# An antibody Fv against a pyridine nucleotide-disulphide oxidoreductase dimerisation domain

The target was a pyridine nucleotide-disulphide oxidoreductase dimerisation domain-containing protein from Actinomycetes.

Target sequence (its residues carry no prefix): MFTTPELGRVGLSETEALHAGYGIRIATMPVSAIPRARTVGQLDGAWKAVVERGTDRILGAALHGRGSSEVIAVIHMAMLGDVPYQQLRDAVITHPTMAEGLQLLFSDAFLAP

Starting Fv (heavy chain H: and light chain L:, each numbered sequentially): VH: QVQLVQSGAEVKKPGSSVKVSCKASGGSVSNQYISWVRQAPGQGLEWMGWILSLLGITNYAQKFQGRVIITADESSNTAYMELNSLKSEDTAVYYCAKISVTEFPEHPLQVNRSLGIWGQGTMVTVSS VL: DIVLTQTPLSLPVSLGDQASISCRSSQSLLRKDGNTQLHWYLQKPGQSPKLLIYKVSNRASGVPDRFSGSGSGTDFTLKISRVEAEDLGVYFCSQMDMRSPFTFGAGTKLELK

Here is the predicted structure of the unmutated complex.
Amino acid sequence: MFTTPELGRVGLSETEALHAGYGIRIATMPVSAIPRARTVGQLDGAWKAVVERGTDRILGAALHGRGSSEVIAVIHMAMLGDVPYQQLRDAVITHPTMAEGLQLLFSDAFLAP
Amino acid sequence: QVQLVQSGAEVKKPGSSVKVSCKASGGSVSNQYISWVRQAPGQGLEWMGWILSLLGITNYAQKFQGRVIITADESSNTAYMELNSLKSEDTAVYYCAKISVTEFPEHPLQVNRSLGIWGQGTMVTVSS
Amino acid sequence: DIVLTQTPLSLPVSLGDQASISCRSSQSLLRKDGNTQLHWYLQKPGQSPKLLIYKVSNRASGVPDRFSGSGSGTDFTLKISRVEAEDLGVYFCSQMDMRSPFTFGAGTKLELK
């Protein structure tokens, strides 16, 4: 039995953040960019995050793919504490695929200037 | 219902260290922002730092940077505050407290950040 | 660090009086998102502090409606419309910006004349 890839959402979309008057940066990453996702063959999905300029806090995220609800919960906890994206990028998390994914999402490779 | 239960009172000599425990029940310590606040006798409240152990993130008040270590142990569901190089001025009641966060679905960035659940406090006395 | 100045430091009352406690912040606590993290705590003798009012004006669960908070920017007020014996103790205001040190006012002791 195959499950449909999960979608997790928290906070503001890109459009909502712009309408609210925030200066933003967008991170977008395909799940296939994560080495552990390639190893286990879970290549469907994409992760998107909205970062506020100046504060570097996360205003929102939408994650599509397997395990996205667990990753969204981590992002949600960071948002509730106004944790800047760098601390989430650099966090030591015991879930290796999640740690790799967050590290990549908020890297220069996927977080636009 | 979350409760925070702290270790018992301690008497310490100057120059030594103390480690106060804060055991959570009714919820996981790792999925919480746990803050430490102290109160010297007859004085106000002084924030020391907080931890979110899920992400391995700590934030310390500058006054205590280098002397305080805040940790959590997921297996025992317990947070710890260790204060080193104790001085008589460190005599205080030490509280752990959970940072309560509430958001509203229709207002996703509207967040309450307050200390809603407090431990009973741990008296630490530093004297020669 | 944000300094919170409470006045008065001691407030003698008779039961049934109205009481008013001021908290002044050294910096504006106004946030773009409206999440002013100014809170009030009551500490009764021999007890831990307890949350009374959060985000300026919201009563915590179980707090009677004789307590009200107001203010904006740098000036905040806690009012008790009719003081009861259970209201005696020390009141602290606090600001709790997760990205800066949490700070507390020095406290206001509400006590019988």

All structures and binding outcomes here were computed, and none was measured.

## The target helix and the charges around D82

Once H:L52→Y/H:V111→N was made in round 1, the predicted interaction with the target was undermined. The new side chains still rested against M77 and L80, respectively, but H:L55 lost its contact with A78, and H:E103 its hydrogen bond to target H76. A bulky ring or a polar amide may have fitted poorly against this hydrophobic helix. The starting design remained the parent sequence.

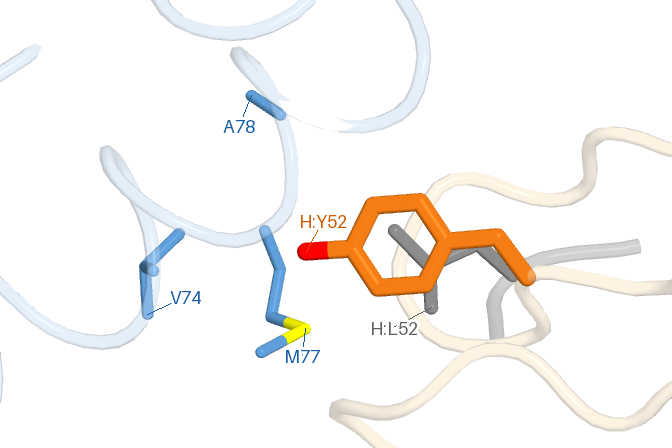
H:L52→Y near V74, M77 and A78, with the old side chain gray, the new one orange and target residues blue. The close-ups each come from a single predicted structure, whose polar contacts are dashed; some don't hold up in repeat predictions, and the text doesn't count them.

Under L:R31→G in round 2, predicted affinity went up. In CDR-L1, the arginine had formed a salt bridge with D82 but also lay near the positive R57. Glycine made no lasting contact. L:R99 gained a hydrogen bond to the D82 backbone, while L:K32 let go of G21 and Y22. Relief from charge repulsion plausibly outweighed these losses, and the variant became the parent sequence.

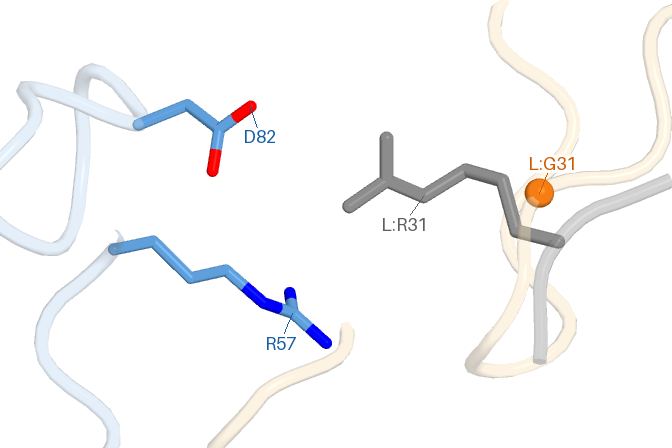
L:R31→G beside R57 and D82.

Round 3 altered the binder by H:L52→A/L:S100→L, and its modelled grip was tightened. Alanine only grazed M77, as leucine had in the parent sequence, and L:100 had no stable contact before or after. The binder shifted, however: H:Y33 and H:I99 settled against L80 and H:L55 against M77, while H:V101 left L80. Any benefit was probably indirect and could not be assigned to either replacement. Both were carried forward.

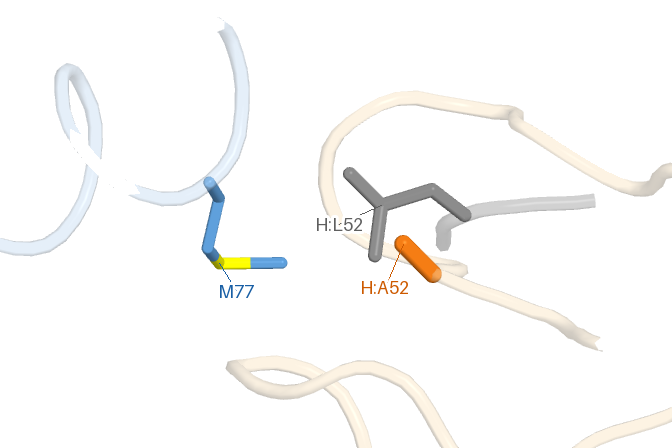
H:L52→A beside M77.

In round 4, the L:G31→R variant's predicted affinity decreased sharply. The restored arginine approached R57 again, now without a compensating salt bridge, which supported the idea of repulsion. The binder also moved: H:P108 left R9, and H:L109 lost both its packing on target H76 and its backbone hydrogen bond with G11. Glycine was kept.

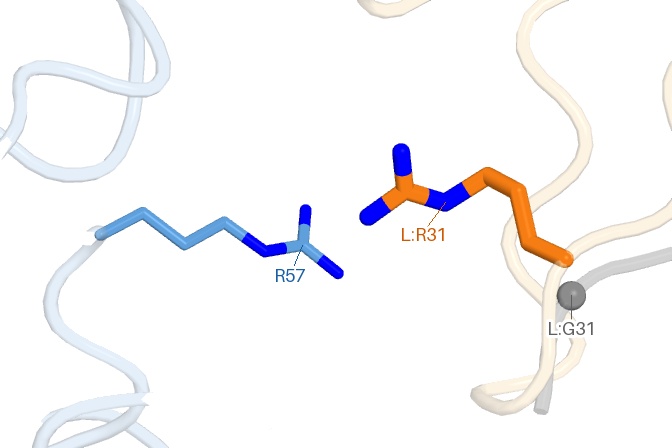
L:G31→R beside R57.

Once L:G31→R/L:R99→N was made in round 5, the computed interaction was weakened, though less severely. L:R31 again lay near R57 but recovered its salt bridge with D82, perhaps offsetting some repulsion. Neither the parent's arginine nor the new asparagine at L:99 held a persistent contact. CDR-H3 lost its packing on R9 and target H76, and the pair was discarded.

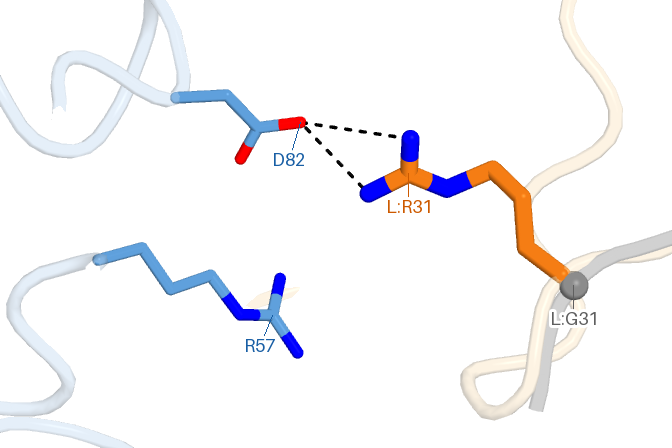
L:G31→R near R57 and D82, with the old binder superimposed on the new pose.

## The heavy-chain loops and their light-chain neighbours

Under H:I57→G/H:L109→F in round 6, predicted affinity went down steeply. H:I57 in CDR-H2 had covered V83, while H:L109 in CDR-H3 had nestled against V10 and target H76 and paired its backbone with G11. The variant could not be placed reliably, so its contacts were unknown. Removing one hydrophobic side chain or enlarging the other could have been responsible. Neither change was kept.

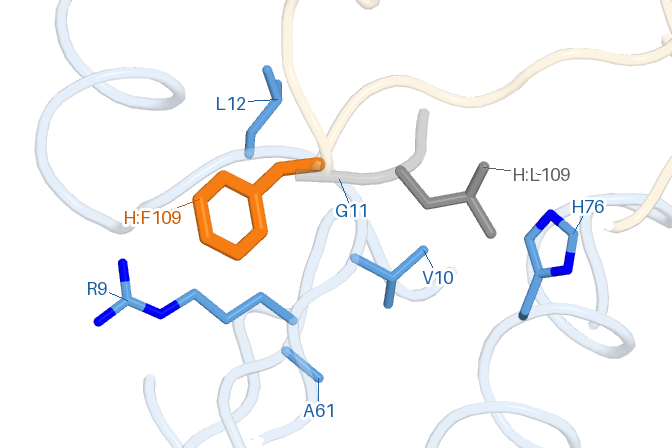
H:L109→F near V10, G11 and target H76, with the variant overlaid on the earlier design's pose.

Round 7 altered the binder by H:A52→G/H:I99→R. Its predicted grip was greatly loosened, leaving no dependable binding arrangement, and the parent sequence stood. H:A52 had only brushed M77, but H:I99 had lain against L80. A long, charged side chain probably suited that greasy spot poorly, although glycine might also have made CDR-H2 too flexible.

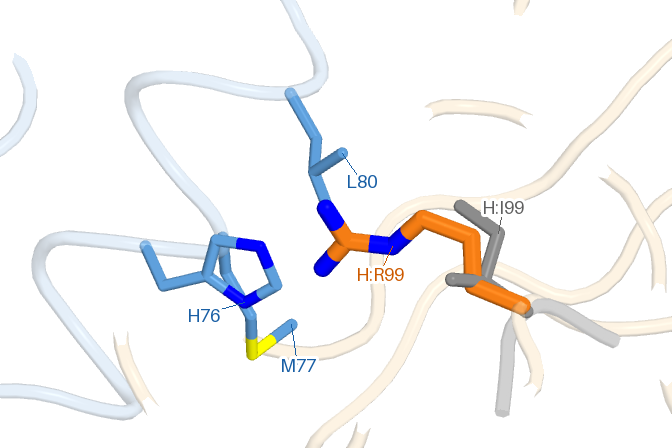
H:I99→R near target H76, M77 and L80, with the variant overlaid on the earlier design's pose.

In round 8, the L:R99→N variant's computed affinity decreased markedly, and it was dropped. The arginine in CDR-L3 had no stable contact, and asparagine merely skimmed D82, so local contacts did not explain the loss. The binder shifted, H:Y33 and H:I99 came off L80, and H:Y33 lost its hydrogen bond to the G81 backbone. This replacement fared worse alone than alongside L:G31→R, a reminder that effects need not add up.

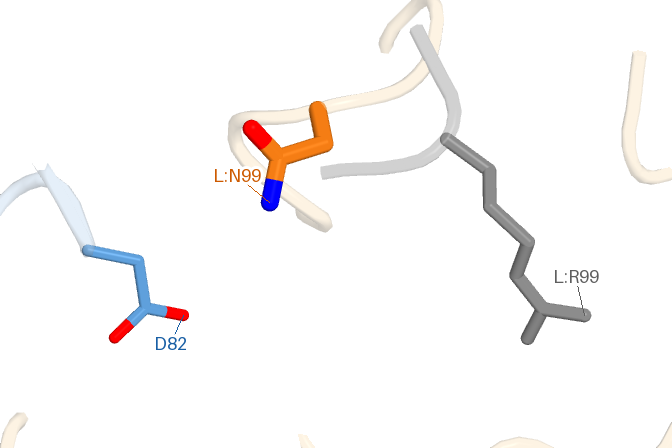
L:R99→N beside D82, with the old binder superimposed on the new pose.

## The patch around L80

Once H:V111→I was made in round 9, the predicted interaction was preserved at about the level of the parent sequence. Valine had touched M79; isoleucine reached L80 as well, and H:Y33 gained contact with G81. The site apparently had room for an extra methyl group but did not reward it, so valine stayed.

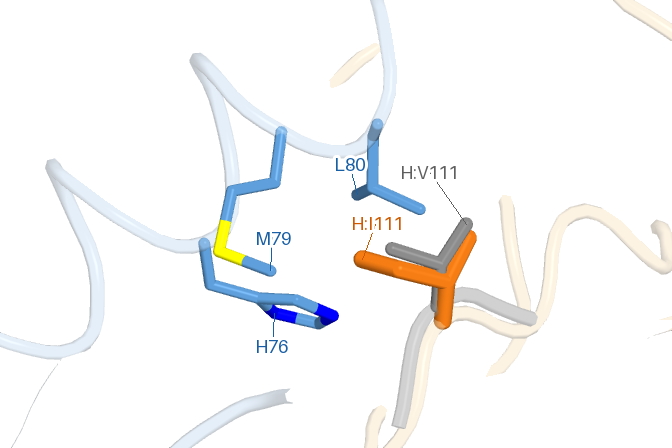
H:V111→I near target H76, M79 and L80.

Under H:I57→Y/H:R113→W in round 10, expected affinity fell a long way, and no trustworthy placement emerged. H:I57 had rested on V83. H:R113 had lain against L80, hydrogen-bonded to its backbone and formed a salt bridge with D82. Tryptophan could not supply that charge, a likely cost, though tyrosine may also have fitted badly. The pair was set aside.

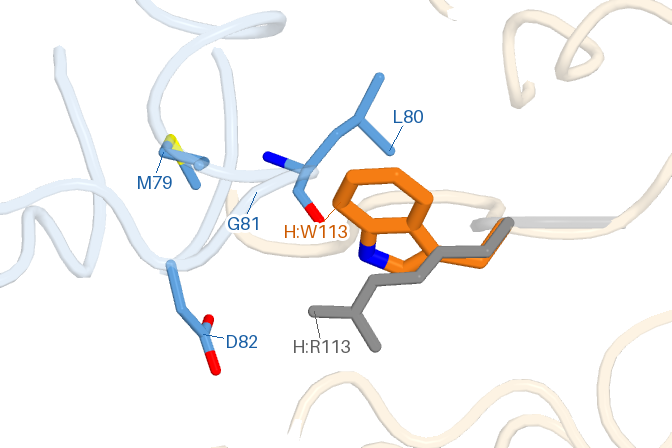
H:R113→W near L80, G81 and D82, with the variant overlaid on the earlier design's pose.

Round 11 altered the binder by H:I99→L, and its modelled grip was loosened considerably. Leucine scarcely reached L80, where isoleucine had fitted. The binder moved, and CDR-H3 lost its packing on R9 and target H76 and the backbone bond between H:L109 and G11. Because the two side chains are isomers, shape seemed to matter beyond hydrophobicity. Isoleucine was retained.

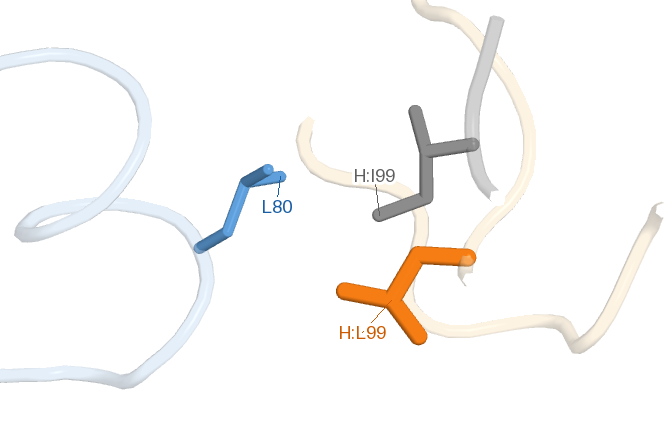
H:I99→L beside L80.

In round 12, the H:L109→Y/L:M98→W variant's predicted affinity decreased substantially. Tyrosine gave up leucine's contacts with V10, G11 and target H76, and only brushed Y22. Tryptophan kept methionine's contact with D82 but not G81. H:R113 also lost its salt bridge, and H:I57 left V83. Either ring may have been too bulky, and neither was adopted.

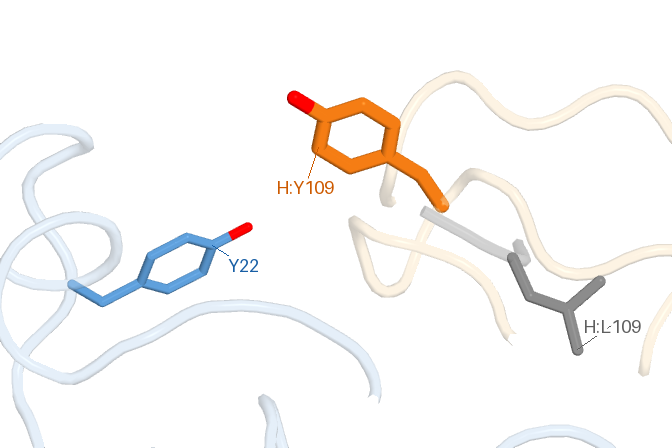
H:L109→Y beside Y22, with the old binder superimposed on the new pose.

Once H:R113→L/L:M98→W was made in round 13, the computed interaction was badly undermined, with no credible arrangement on the target. Both original residues had gripped the end of the helix, across L80, G81 and D82. Leucine could form neither the salt bridge nor arginine's side-chain hydrogen bond, and tryptophan may have crowded G81. The parent sequence was unchanged.

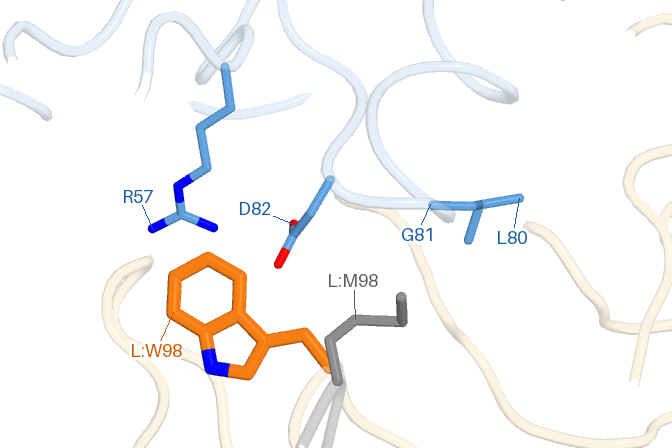
L:M98→W near L80, G81 and D82, with the variant overlaid on the earlier design's pose.

Under H:I99→Y in round 14, predicted affinity went down heavily. Tyrosine still lay against L80, but the binder shifted. H:L54 and H:L55 reached V74, while H:I57 left V83, H:P108 left R9 and H:L109 lost its backbone bond with G11. As with leucine, a different shape here seemed to unsettle contacts elsewhere, so isoleucine remained.

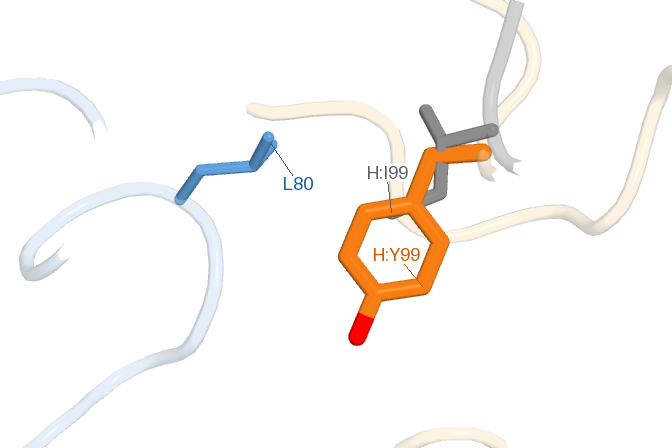
H:I99→Y beside L80, with the old binder superimposed on the new pose.

## The rim and floor of the binding site

Round 15 altered the binder by H:S30→F/L:K32→F, and its modelled grip was kept much as it was. Like serine, H:F30 only grazed M77. L:F32 exchanged lysine's contact with Y22 for T55 and R57. In the shifted complex, H:Y33 and H:I99 left L80 and H:P108 left R9, while CDR-H2 reached V74. The new contacts may have balanced these losses, but the parent sequence was not replaced.

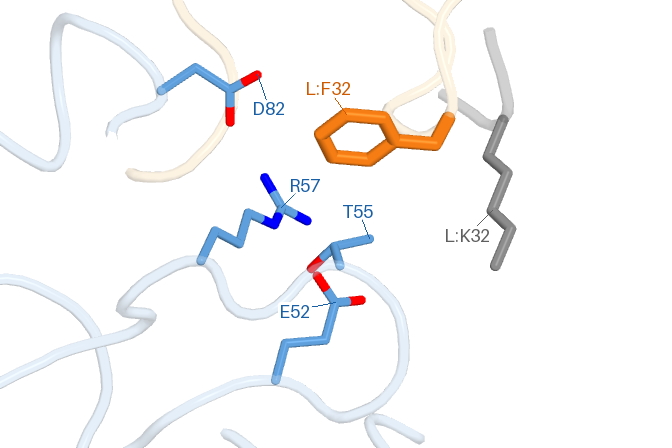
L:K32→F near T55, R57 and D82, with the old binder superimposed on the new pose.

In round 16, the H:W50→V/L:M98→A variant's predicted affinity decreased greatly, and its position on the target was uncertain. H:W50 had lightly touched L80 and G81, while L:M98 had covered G81 and D82. Shrinking both may have left a gap or removed support for neighbouring loops. The pair was not retained.

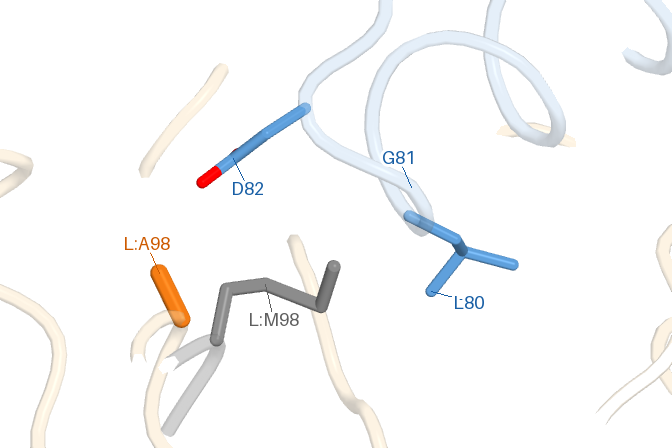
L:M98→A near L80, G81 and D82, with the variant overlaid on the earlier design's pose.

## What the target asks of a binder

The best design came from round 3 and carried L:R31→G/H:L52→A/L:S100→L. It was predicted to bind far better than the starting Fv, with a confidently modelled interface.

Final sequence: VH: QVQLVQSGAEVKKPGSSVKVSCKASGGSVSNQYISWVRQAPGQGLEWMGWIASLLGITNYAQKFQGRVIITADESSNTAYMELNSLKSEDTAVYYCAKISVTEFPEHPLQVNRSLGIWGQGTMVTVSS VL: DIVLTQTPLSLPVSLGDQASISCRSSQSLLGKDGNTQLHWYLQKPGQSPKLLIYKVSNRASGVPDRFSGSGSGTDFTLKISRVEAEDLGVYFCSQMDMRLPFTFGAGTKLELK

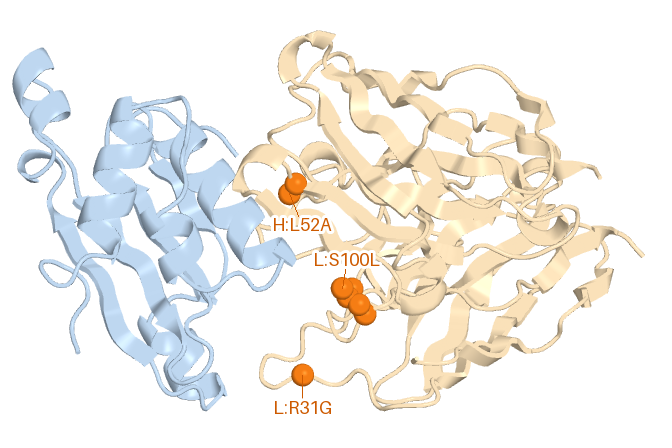
The final complex, with the target pale blue, the binder pale orange and side chains that differ from the start as orange spheres.

The predictions favored a close hydrophobic fit along the helix from target H76 to G81. H:Y33 combined packing with hydrogen bonds to the M77 and G81 backbone, H:L54 and H:L55 covered M77, and H:I57 met V83 just beyond. H:99 preferred isoleucine even to leucine, whereas H:111 accepted valine or isoleucine. On one flank, H:P108, H:L109 and H:Q110 held the stretch from R9 to G11. On the other, the positive H:R113 paired with D82, beside the flexible L:M98.

They also favored glycine over arginine at L:31, near R57, and keeping L:R99 despite its lack of a stable contact. Alanine at H:52 and leucine at L:100 were supported only as a pair. Aromatic rings at H:109 and replacements of H:I57, H:R113 or L:M98 looked best avoided, although each was tested only alongside another change. Added bulk was tolerated at the rim positions H:30 and L:32, but brought no predicted gain.